Nanobody designs against a Flavobacterium STAS domain

An arginine stood out on one helix of the target, a STAS domain-containing protein from Flavobacterium, placing a positive charge beside a hydrophobic patch. Every structure and binding outcome here was computed, and none was measured.

The target sequence: MRTRVLTLKPLVMSLKITCNSEIYEINGNMGAQNINSVVNYFHSLINTHPKRIQILFEKDQEIDRICVRALYLLYKKAVSEHVVFQIFSKSKKIEKMFKDEKINHILRKVNL

The starting nanobody: EVQLVESGGGLVQAGGSLRLSCVASGITISGYLLAWYRQPPGNERDWVATILDDLIYYADSVKGRFTVSRDNAKNTLYLQMNSLEPEDTATYYCWDTWNQIWGQGTLVTVSS

Computed backbone of the complex, before any changes:
């Protein structure tokens, strides 16, 4: 089993993306300063045509509104490439932001 | 073919202003995640600003001094740089995150 840590340059410190099996956990703040690198990473991953990509946001995380829109662009790209792209959030703040942007339909419910 | 061409760089005294242009072809700049980066001499590229439609975010080091705008009719992204400091000396690039395309860059030199 391989855990991959993405260190994004030139990043604000503390953003890490760890992959355990097929789940990509976002650790740290995803914001305008690093969203370009995040999009670049997942866009490239989608182009390898994996069966699915799962992204998990942890409790108490926040993201900038531009990141929600950028994740929607990734979702649309994944659909066009026939890649299952699922976003889960334990953060109520993130869920609200997706709802405010009227794209909460792409969020999947976290089963506890 | 997607291309980004930066222009408007030059030599300017500290406290001065410049406006950089990034002319895009092969894409329509609306709906794309675009960014300005800069590379100081001998250093790695630093994030300056990110734009997606009406959302624009700036690095702390330039907030209040730099303004991003666009002209959709000319398919051009702008970077208005005011109150320039010697630390702003760099080659400035626009970046298309989706297509992973850099422009050629335009050099800005700020002298004391």
């Amino acid at each position: 089993m391989r855990t991959r840590v993405l260190t994004l340059k030139p990043l604000v410190m503390s953003l890490k993306i760890t992959c355990n099996s097929e789940i990509y956990e976002i650790n740290g703040n995803m914001g305008a300063q690093n969203i370009n690198s995040v999009v670049n990473y997942f866009h490239s991953l989608i182009n390898t045509h994996p069966k699915r990509i799962q992204i998990l946001f942890e409790k108490d995380q926040e993201i900038d509104r531009i990141c929600v829109r950028a994740l929607y662009l990734l979702y649309k790209k994944a659909v066009s490439e026939h890649v299952v792209f699922q976003i889960f959030s334990k953060s109520k703040k993130i869920e609200k932001m997706f709802k405010d942007e009227k794209i909460n339909h792409i969020l999947r419910k976290v089963n506890l | 073919e997607v291309q980004l061409v930066e222009s408007g760089g030059g030599l300017v005294q500290a406290g001065g202003s410049l406006r950089l242009s990034c002319v895009a072809s092969g894409i329509t700049i609306s709906g794309y995640l675009l960014a300005w980066y800069r590379q100081p001499p001998g250093n790695e590229r630093d994030w300056v600003a990110t734009i997606l439609d009406d959302l624009i975010y700036y690095a702390d080091s330039v907030k209040g001094r730099f303004t991003v705008s666009r002209d959709n009719a000319k398919n051009t992204l702008y970077l208005q740089m005011n109150s320039l400091e010697p630390e702003d000396t760099a080659t400035y690039y626009c970046w298309d995150t989706w297509n992973q395309i850099w422009g050629q860059g335009t050099l800005v030199t700020v002298s004391s």

Numbering runs sequentially along each chain, without an antibody scheme. The arginine, target R69, formed a salt bridge with binder D54 and touched L52 and L55, all in CDR2. From CDR3, W98 lay against target V39, H43, L73, L74 and K77, while framework W47 covered target A32 and Q33. Each design was built on the best so far, the incumbent.

In the variant with L55E and Y57F, the binder's predicted hold on the target was far weaker. E55 formed salt bridges with target R65 and R69 but gave up the leucine's packing against I66 and R69, and F57 lost touch with target D64. Charge pairing may have been a poor trade for hydrophobic contact, though neither change was tested alone.

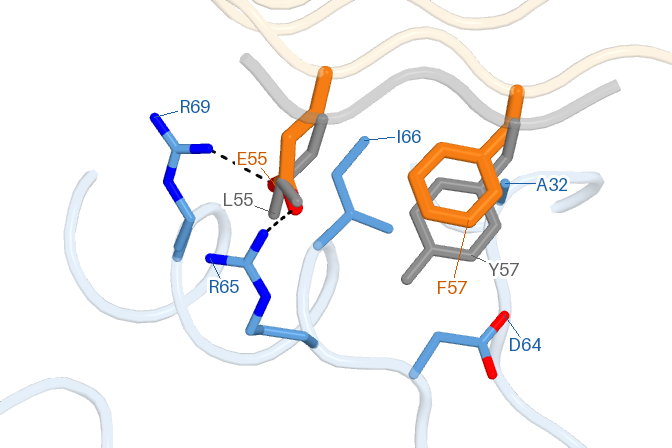
L55E and Y57F, with old side chains gray, new ones orange, and target A32, D64, R65, I66 and R69 blue. Dashes in these pictures mark polar contacts in a single prediction; the text follows the consensus of the predictions, so the two can differ.

Next came Y32S in CDR1, and the prediction was enhanced binding, making it the incumbent. Neither side chain touched the target consistently. Elsewhere, binder Y37 gained a hydrogen bond to target N36 and binder D53 a salt bridge to R69, while binder L33 lost some packing, so the benefit was probably indirect.

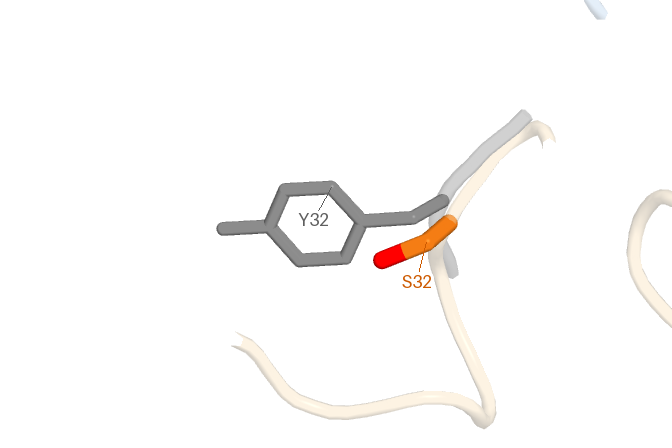
Y32S, with no target residue close enough to draw.

Put simply, L55Y was predicted to make the binder stick less tightly. The tyrosine still lay against target R65, I66 and R69 and added a hydrogen bond to E101, but binder D54 lost its bridge to R69. The larger ring may have fitted this part of the helix less comfortably.

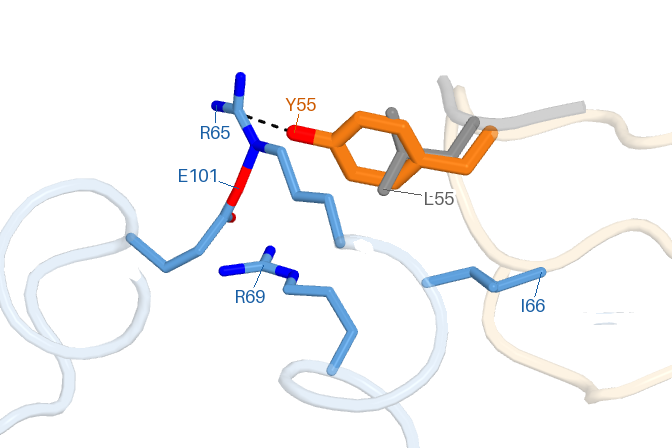
L55Y beside target R65, I66, R69 and E101.

With L33Y and L55W together, the modelled hold was far weaker. L33 in CDR1 had touched target V39, and L55 the surface around target I66, but the new binder could not be placed reliably. Crowding by either ring was plausible, although there were no trustworthy contacts to check.

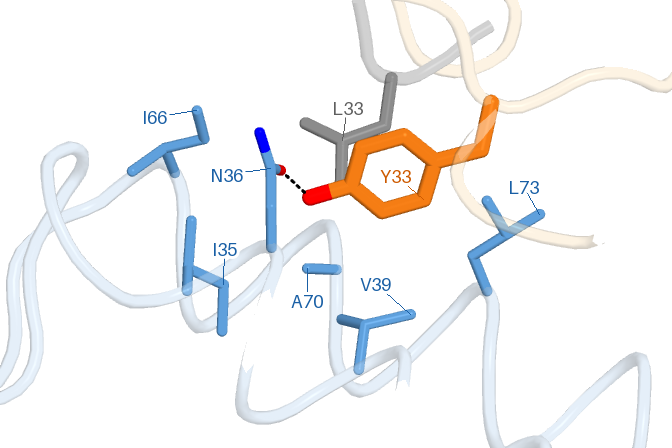
L33Y among target I35, N36, V39, I66, A70 and L73.

For W95L with Q100K, both in CDR3, the predicted call was better binding, and both were carried forward. The smaller L95 kept the tryptophan's contact with target N36. K100 rested against target N40, as the glutamine had, and made a hydrogen bond to S44 that the incumbent lacked. This design could not separate their contributions.

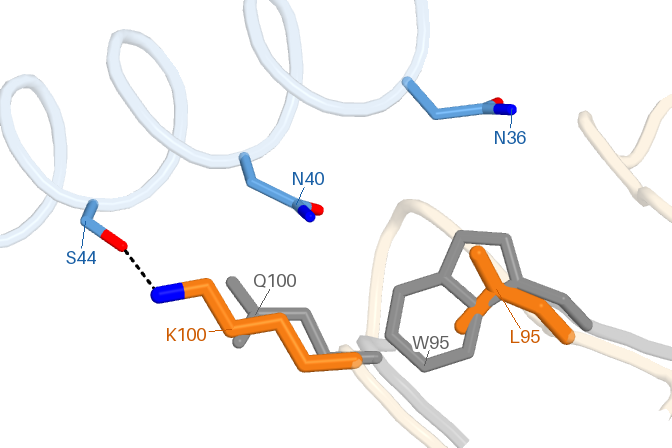
W95L and Q100K with target N36, N40 and S44.

D54E left the binder sticking about as before in the prediction, and was not kept. The longer acid preserved the salt bridge with target R69, while binder L52 lost contact with target A70. The arginine apparently accepted a carboxylate at either reach.

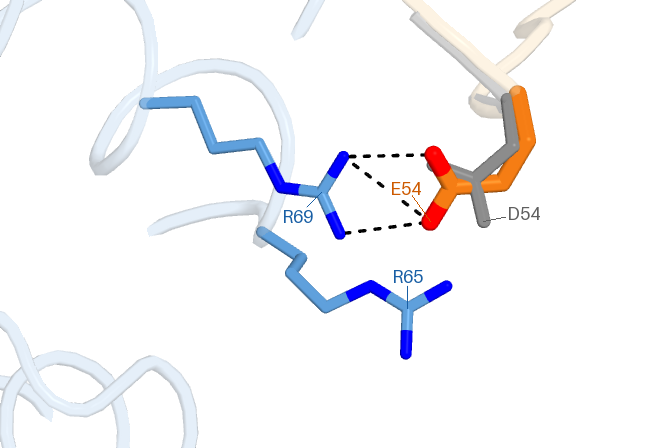
D54E near target R65 and R69.

In the variant combining L55Y and Y57H, the computed hold was much weaker. H57 retained the packing against target A32, D64 and I66, and Y55 again hydrogen-bonded to target E101, but binder D53 and D54 both lost their bridges to R69. Since L55Y had already been unfavorable alone, the histidine's share was unclear.

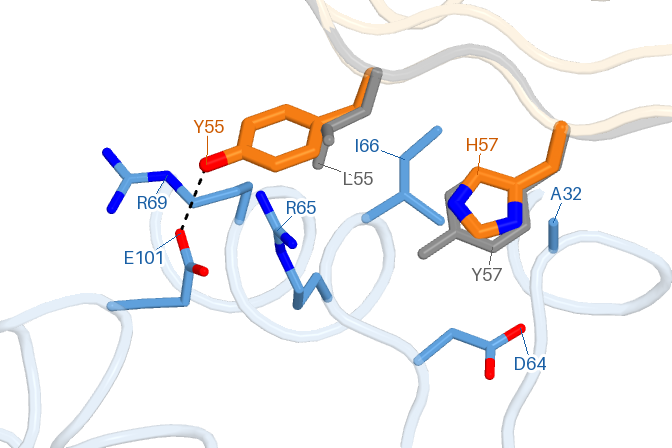
L55Y and Y57H with target A32, D64, R65, I66, R69 and E101.

L55F followed, with a prediction of greatly reduced binding. Phenylalanine touched target R65, I66 and R69 just as leucine had, yet both binder aspartates again parted from R69. That pointed to the ring itself, more than tyrosine's hydroxyl, as the likely difficulty here.

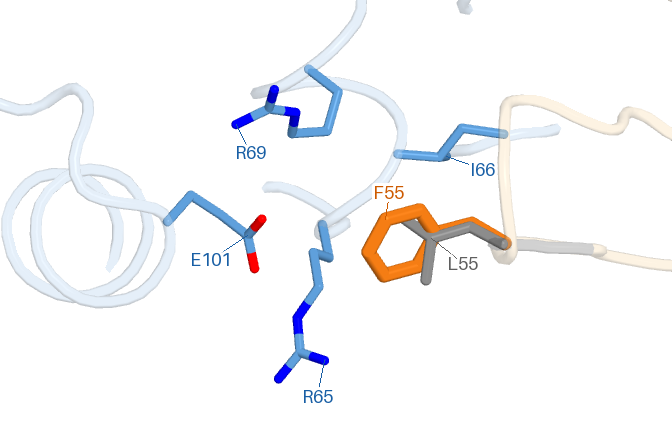
L55F beside target R65, I66, R69 and E101.

Simply put, I29L was expected to leave the binder sticking much as before, so the incumbent stayed. Neither isomer made a lasting target contact from this CDR1 position. Binder D53 lost its bridge to target R69, suggesting that this bridge mattered little on its own.

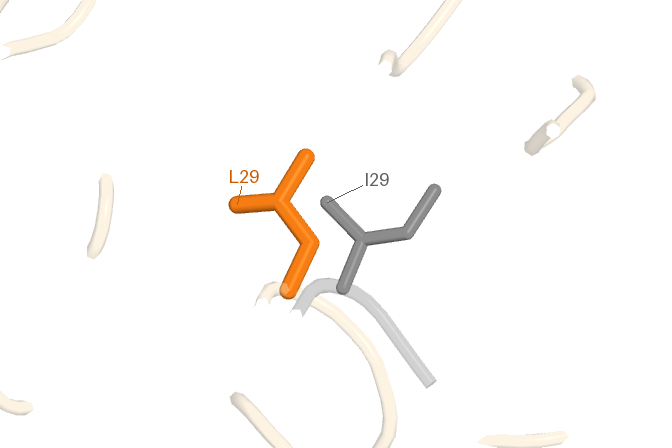
I29L, with no target residue near enough to show.

In the N99H variant, the predicted hold was stronger, and this became the incumbent. The CDR3 residue had no stable target contact before or after. Binder L33 picked up target I35 and N36, and binder K100 traded packing against N40 for a hydrogen bond to its backbone. However, hydrogen bonds from binder Y37 to target N36 and binder W98 to target H43 disappeared, so the contacts offered no clear explanation.

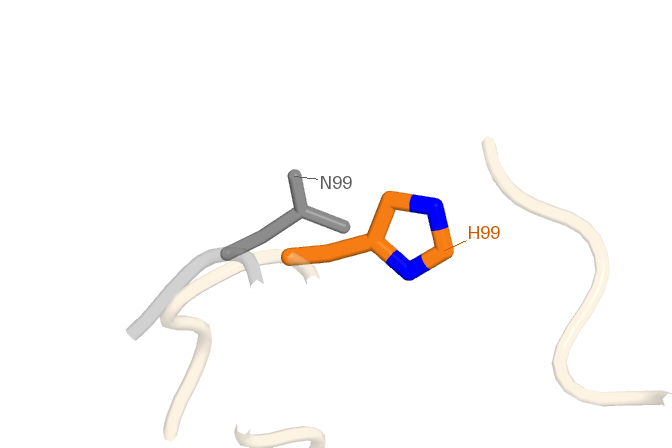
N99H, with no target residue within drawing distance.

Then came the reversion K100Q, predicted to do essentially nothing to binding, and lysine stayed. Glutamine kept the hydrogen bonds to target N40 and S44 and added one to H43. Positive charge therefore seemed unnecessary, hinting that W95L had supplied the earlier gain, although H99 had arrived in between.

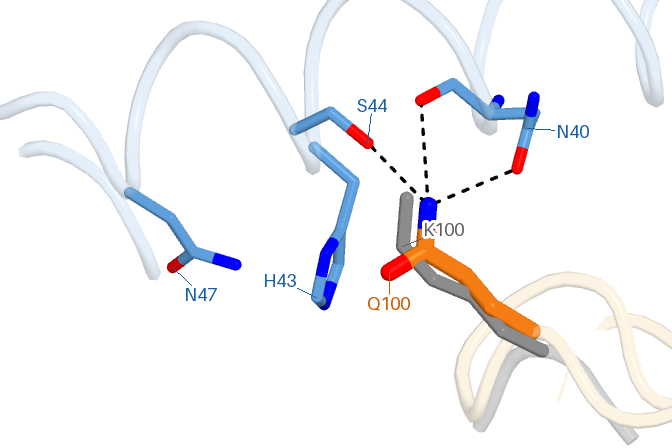
K100Q with target N40, H43, S44 and N47.

Together, G31L and T50L were predicted to make the binder stick far less tightly. G31 in CDR1 had only grazed target L73, whereas T50 in CDR2 had hydrogen-bonded to target N36 and the A32 backbone. Leucine has no hydroxyl for such bonds, a possible cause, but no dependable binding arrangement emerged and neither change was isolated.

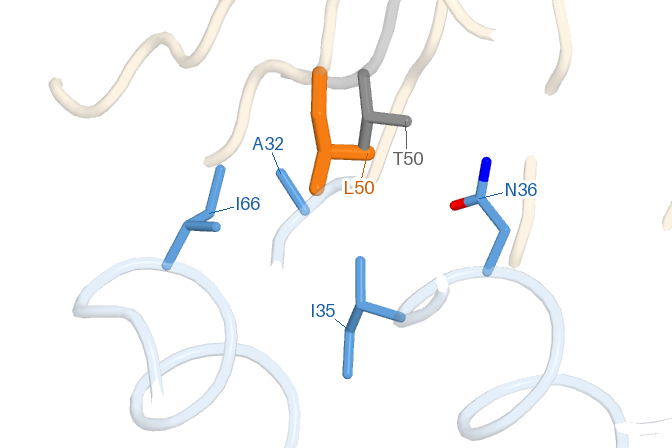
T50L among target A32, I35, N36 and I66.

In the design with L55Y and L95Y, the modelled grip was far weaker. Y55 reached target E101 again. Y95 exchanged packing against target N36 for a hydrogen bond to N40, while binder K100 lost its own bonds to N40, perhaps through competition. The bridges to target R69 survived this time, so their loss could not explain every setback involving a ring at binder position 55.

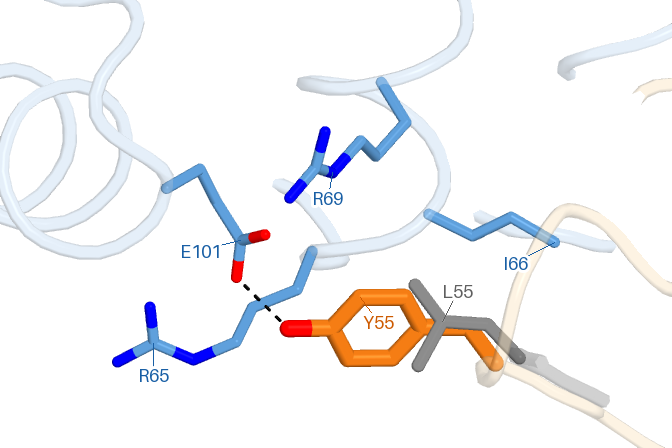
L55Y with target R65, I66, R69 and E101.

For A35V with D54Y, the computed call was reduced binding. Binder residue 35 only brushed target N36 either way, and Y54 replaced the salt bridge to target R69 with a hydrogen bond to E101. Binder T50 and T97 also lost their hydrogen bonds to N36, and L95 its packing there. Either disturbance could have been responsible.

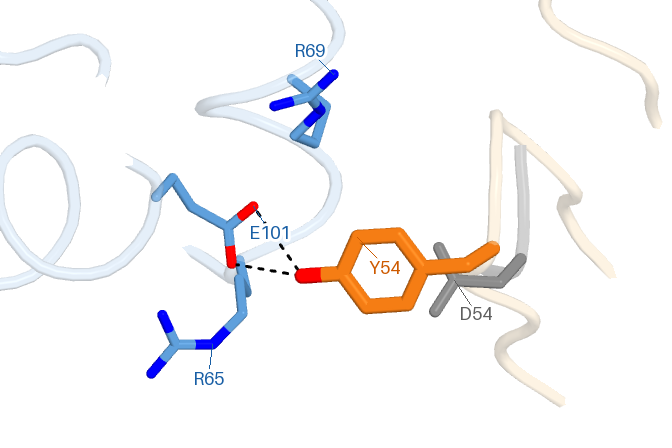
D54Y near target R65, R69 and E101.

In plain terms, T97N in CDR3 made the modelled binder stick less tightly. Asparagine still touched target N36 and V39, but its hydrogen bond went to the backbone of N36. Binder T50 lost its bond to target A32, and binder L33 its contact with target I35, suggesting that the compact threonine seated the interface better.

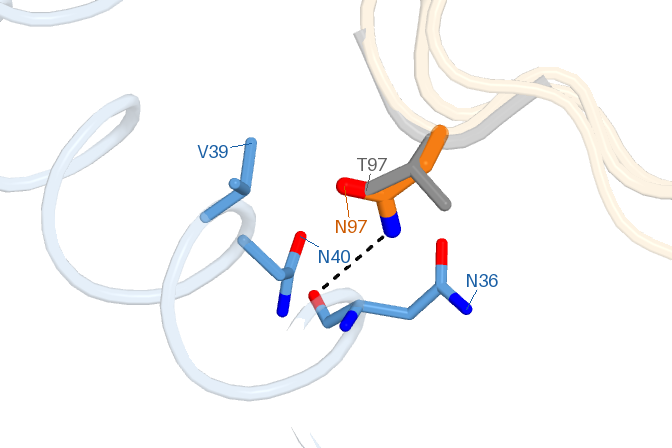
T97N with target N36, V39 and N40.

In the L52E variant, the predicted hold was far weaker. Glutamate gained a salt bridge with target R69 but gave up the leucine's contacts with A70 and L73, and binder K100 lost its hydrogen bonds to target N40. Burying a carboxylate beside this hydrophobic patch probably cost more than the bridge repaid.

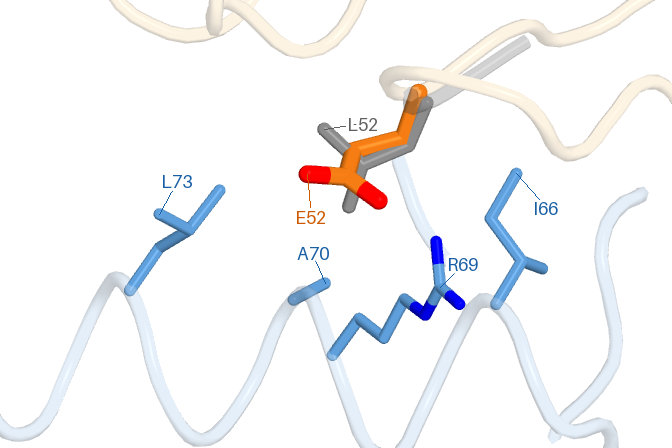
L52E against target I66, R69, A70 and L73.

G31N drew a prediction of roughly unchanged binding and was not kept. Like glycine, asparagine merely skimmed target L73, and binder L33 slipped off target I35. This peripheral position seemed to have room for a small polar side chain.

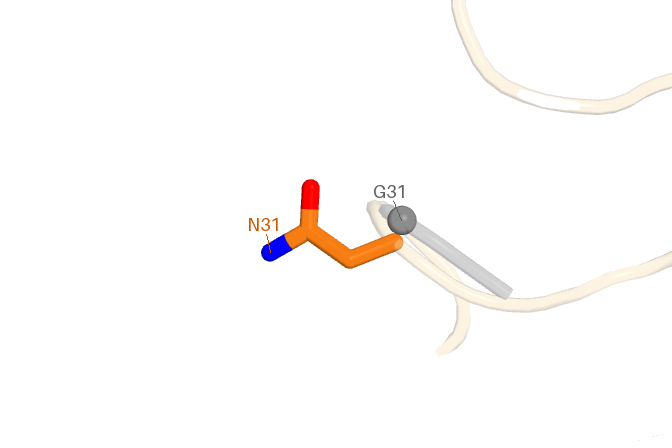
G31N, with no target residue close enough to appear.

The best design overall carried Y32S, W95L, N99H and Q100K. It was predicted to bind far better than the starting nanobody, with a confidently modelled interface.

Its sequence: EVQLVESGGGLVQAGGSLRLSCVASGITISGSLLAWYRQPPGNERDWVATILDDLIYYADSVKGRFTVSRDNAKNTLYLQMNSLEPEDTATYYCLDTWHKIWGQGTLVTVSS

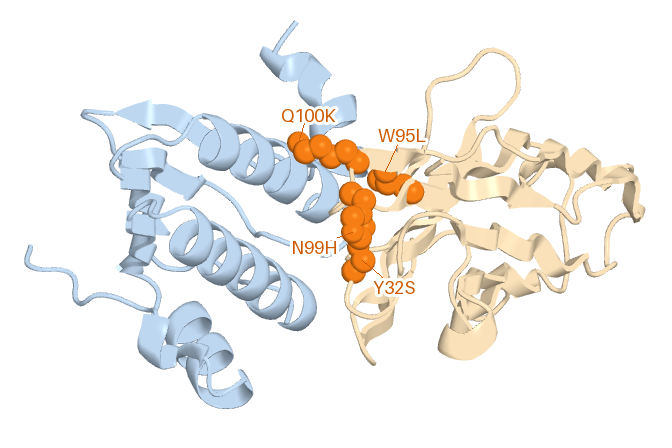
The final complex, with the target pale blue, the binder pale orange and side chains that differ from the start as orange spheres.

The predictions favored leucines at binder positions 52 and 55 against the helix bearing target I66 and R69, with an acid of either length at 54 to meet the arginine. Around target N36, they favored the binder's hydrogen-bonding T97 and, on evidence from paired changes, T50 and L95. Lysine or glutamine at binder position 100 suited target N40 and S44. Binder L33, W47, Y57 and W98 supplied further packing, though none was varied alone, while S32 and H99 helped without steady target contact.

The clearest things to avoid were aromatic rings at binder position 55, glutamate at 52 and asparagine at 97. In these models, a new salt bridge to target R69 or hydrogen bond to E101 never rescued a design that had given up either of those CDR2 leucines.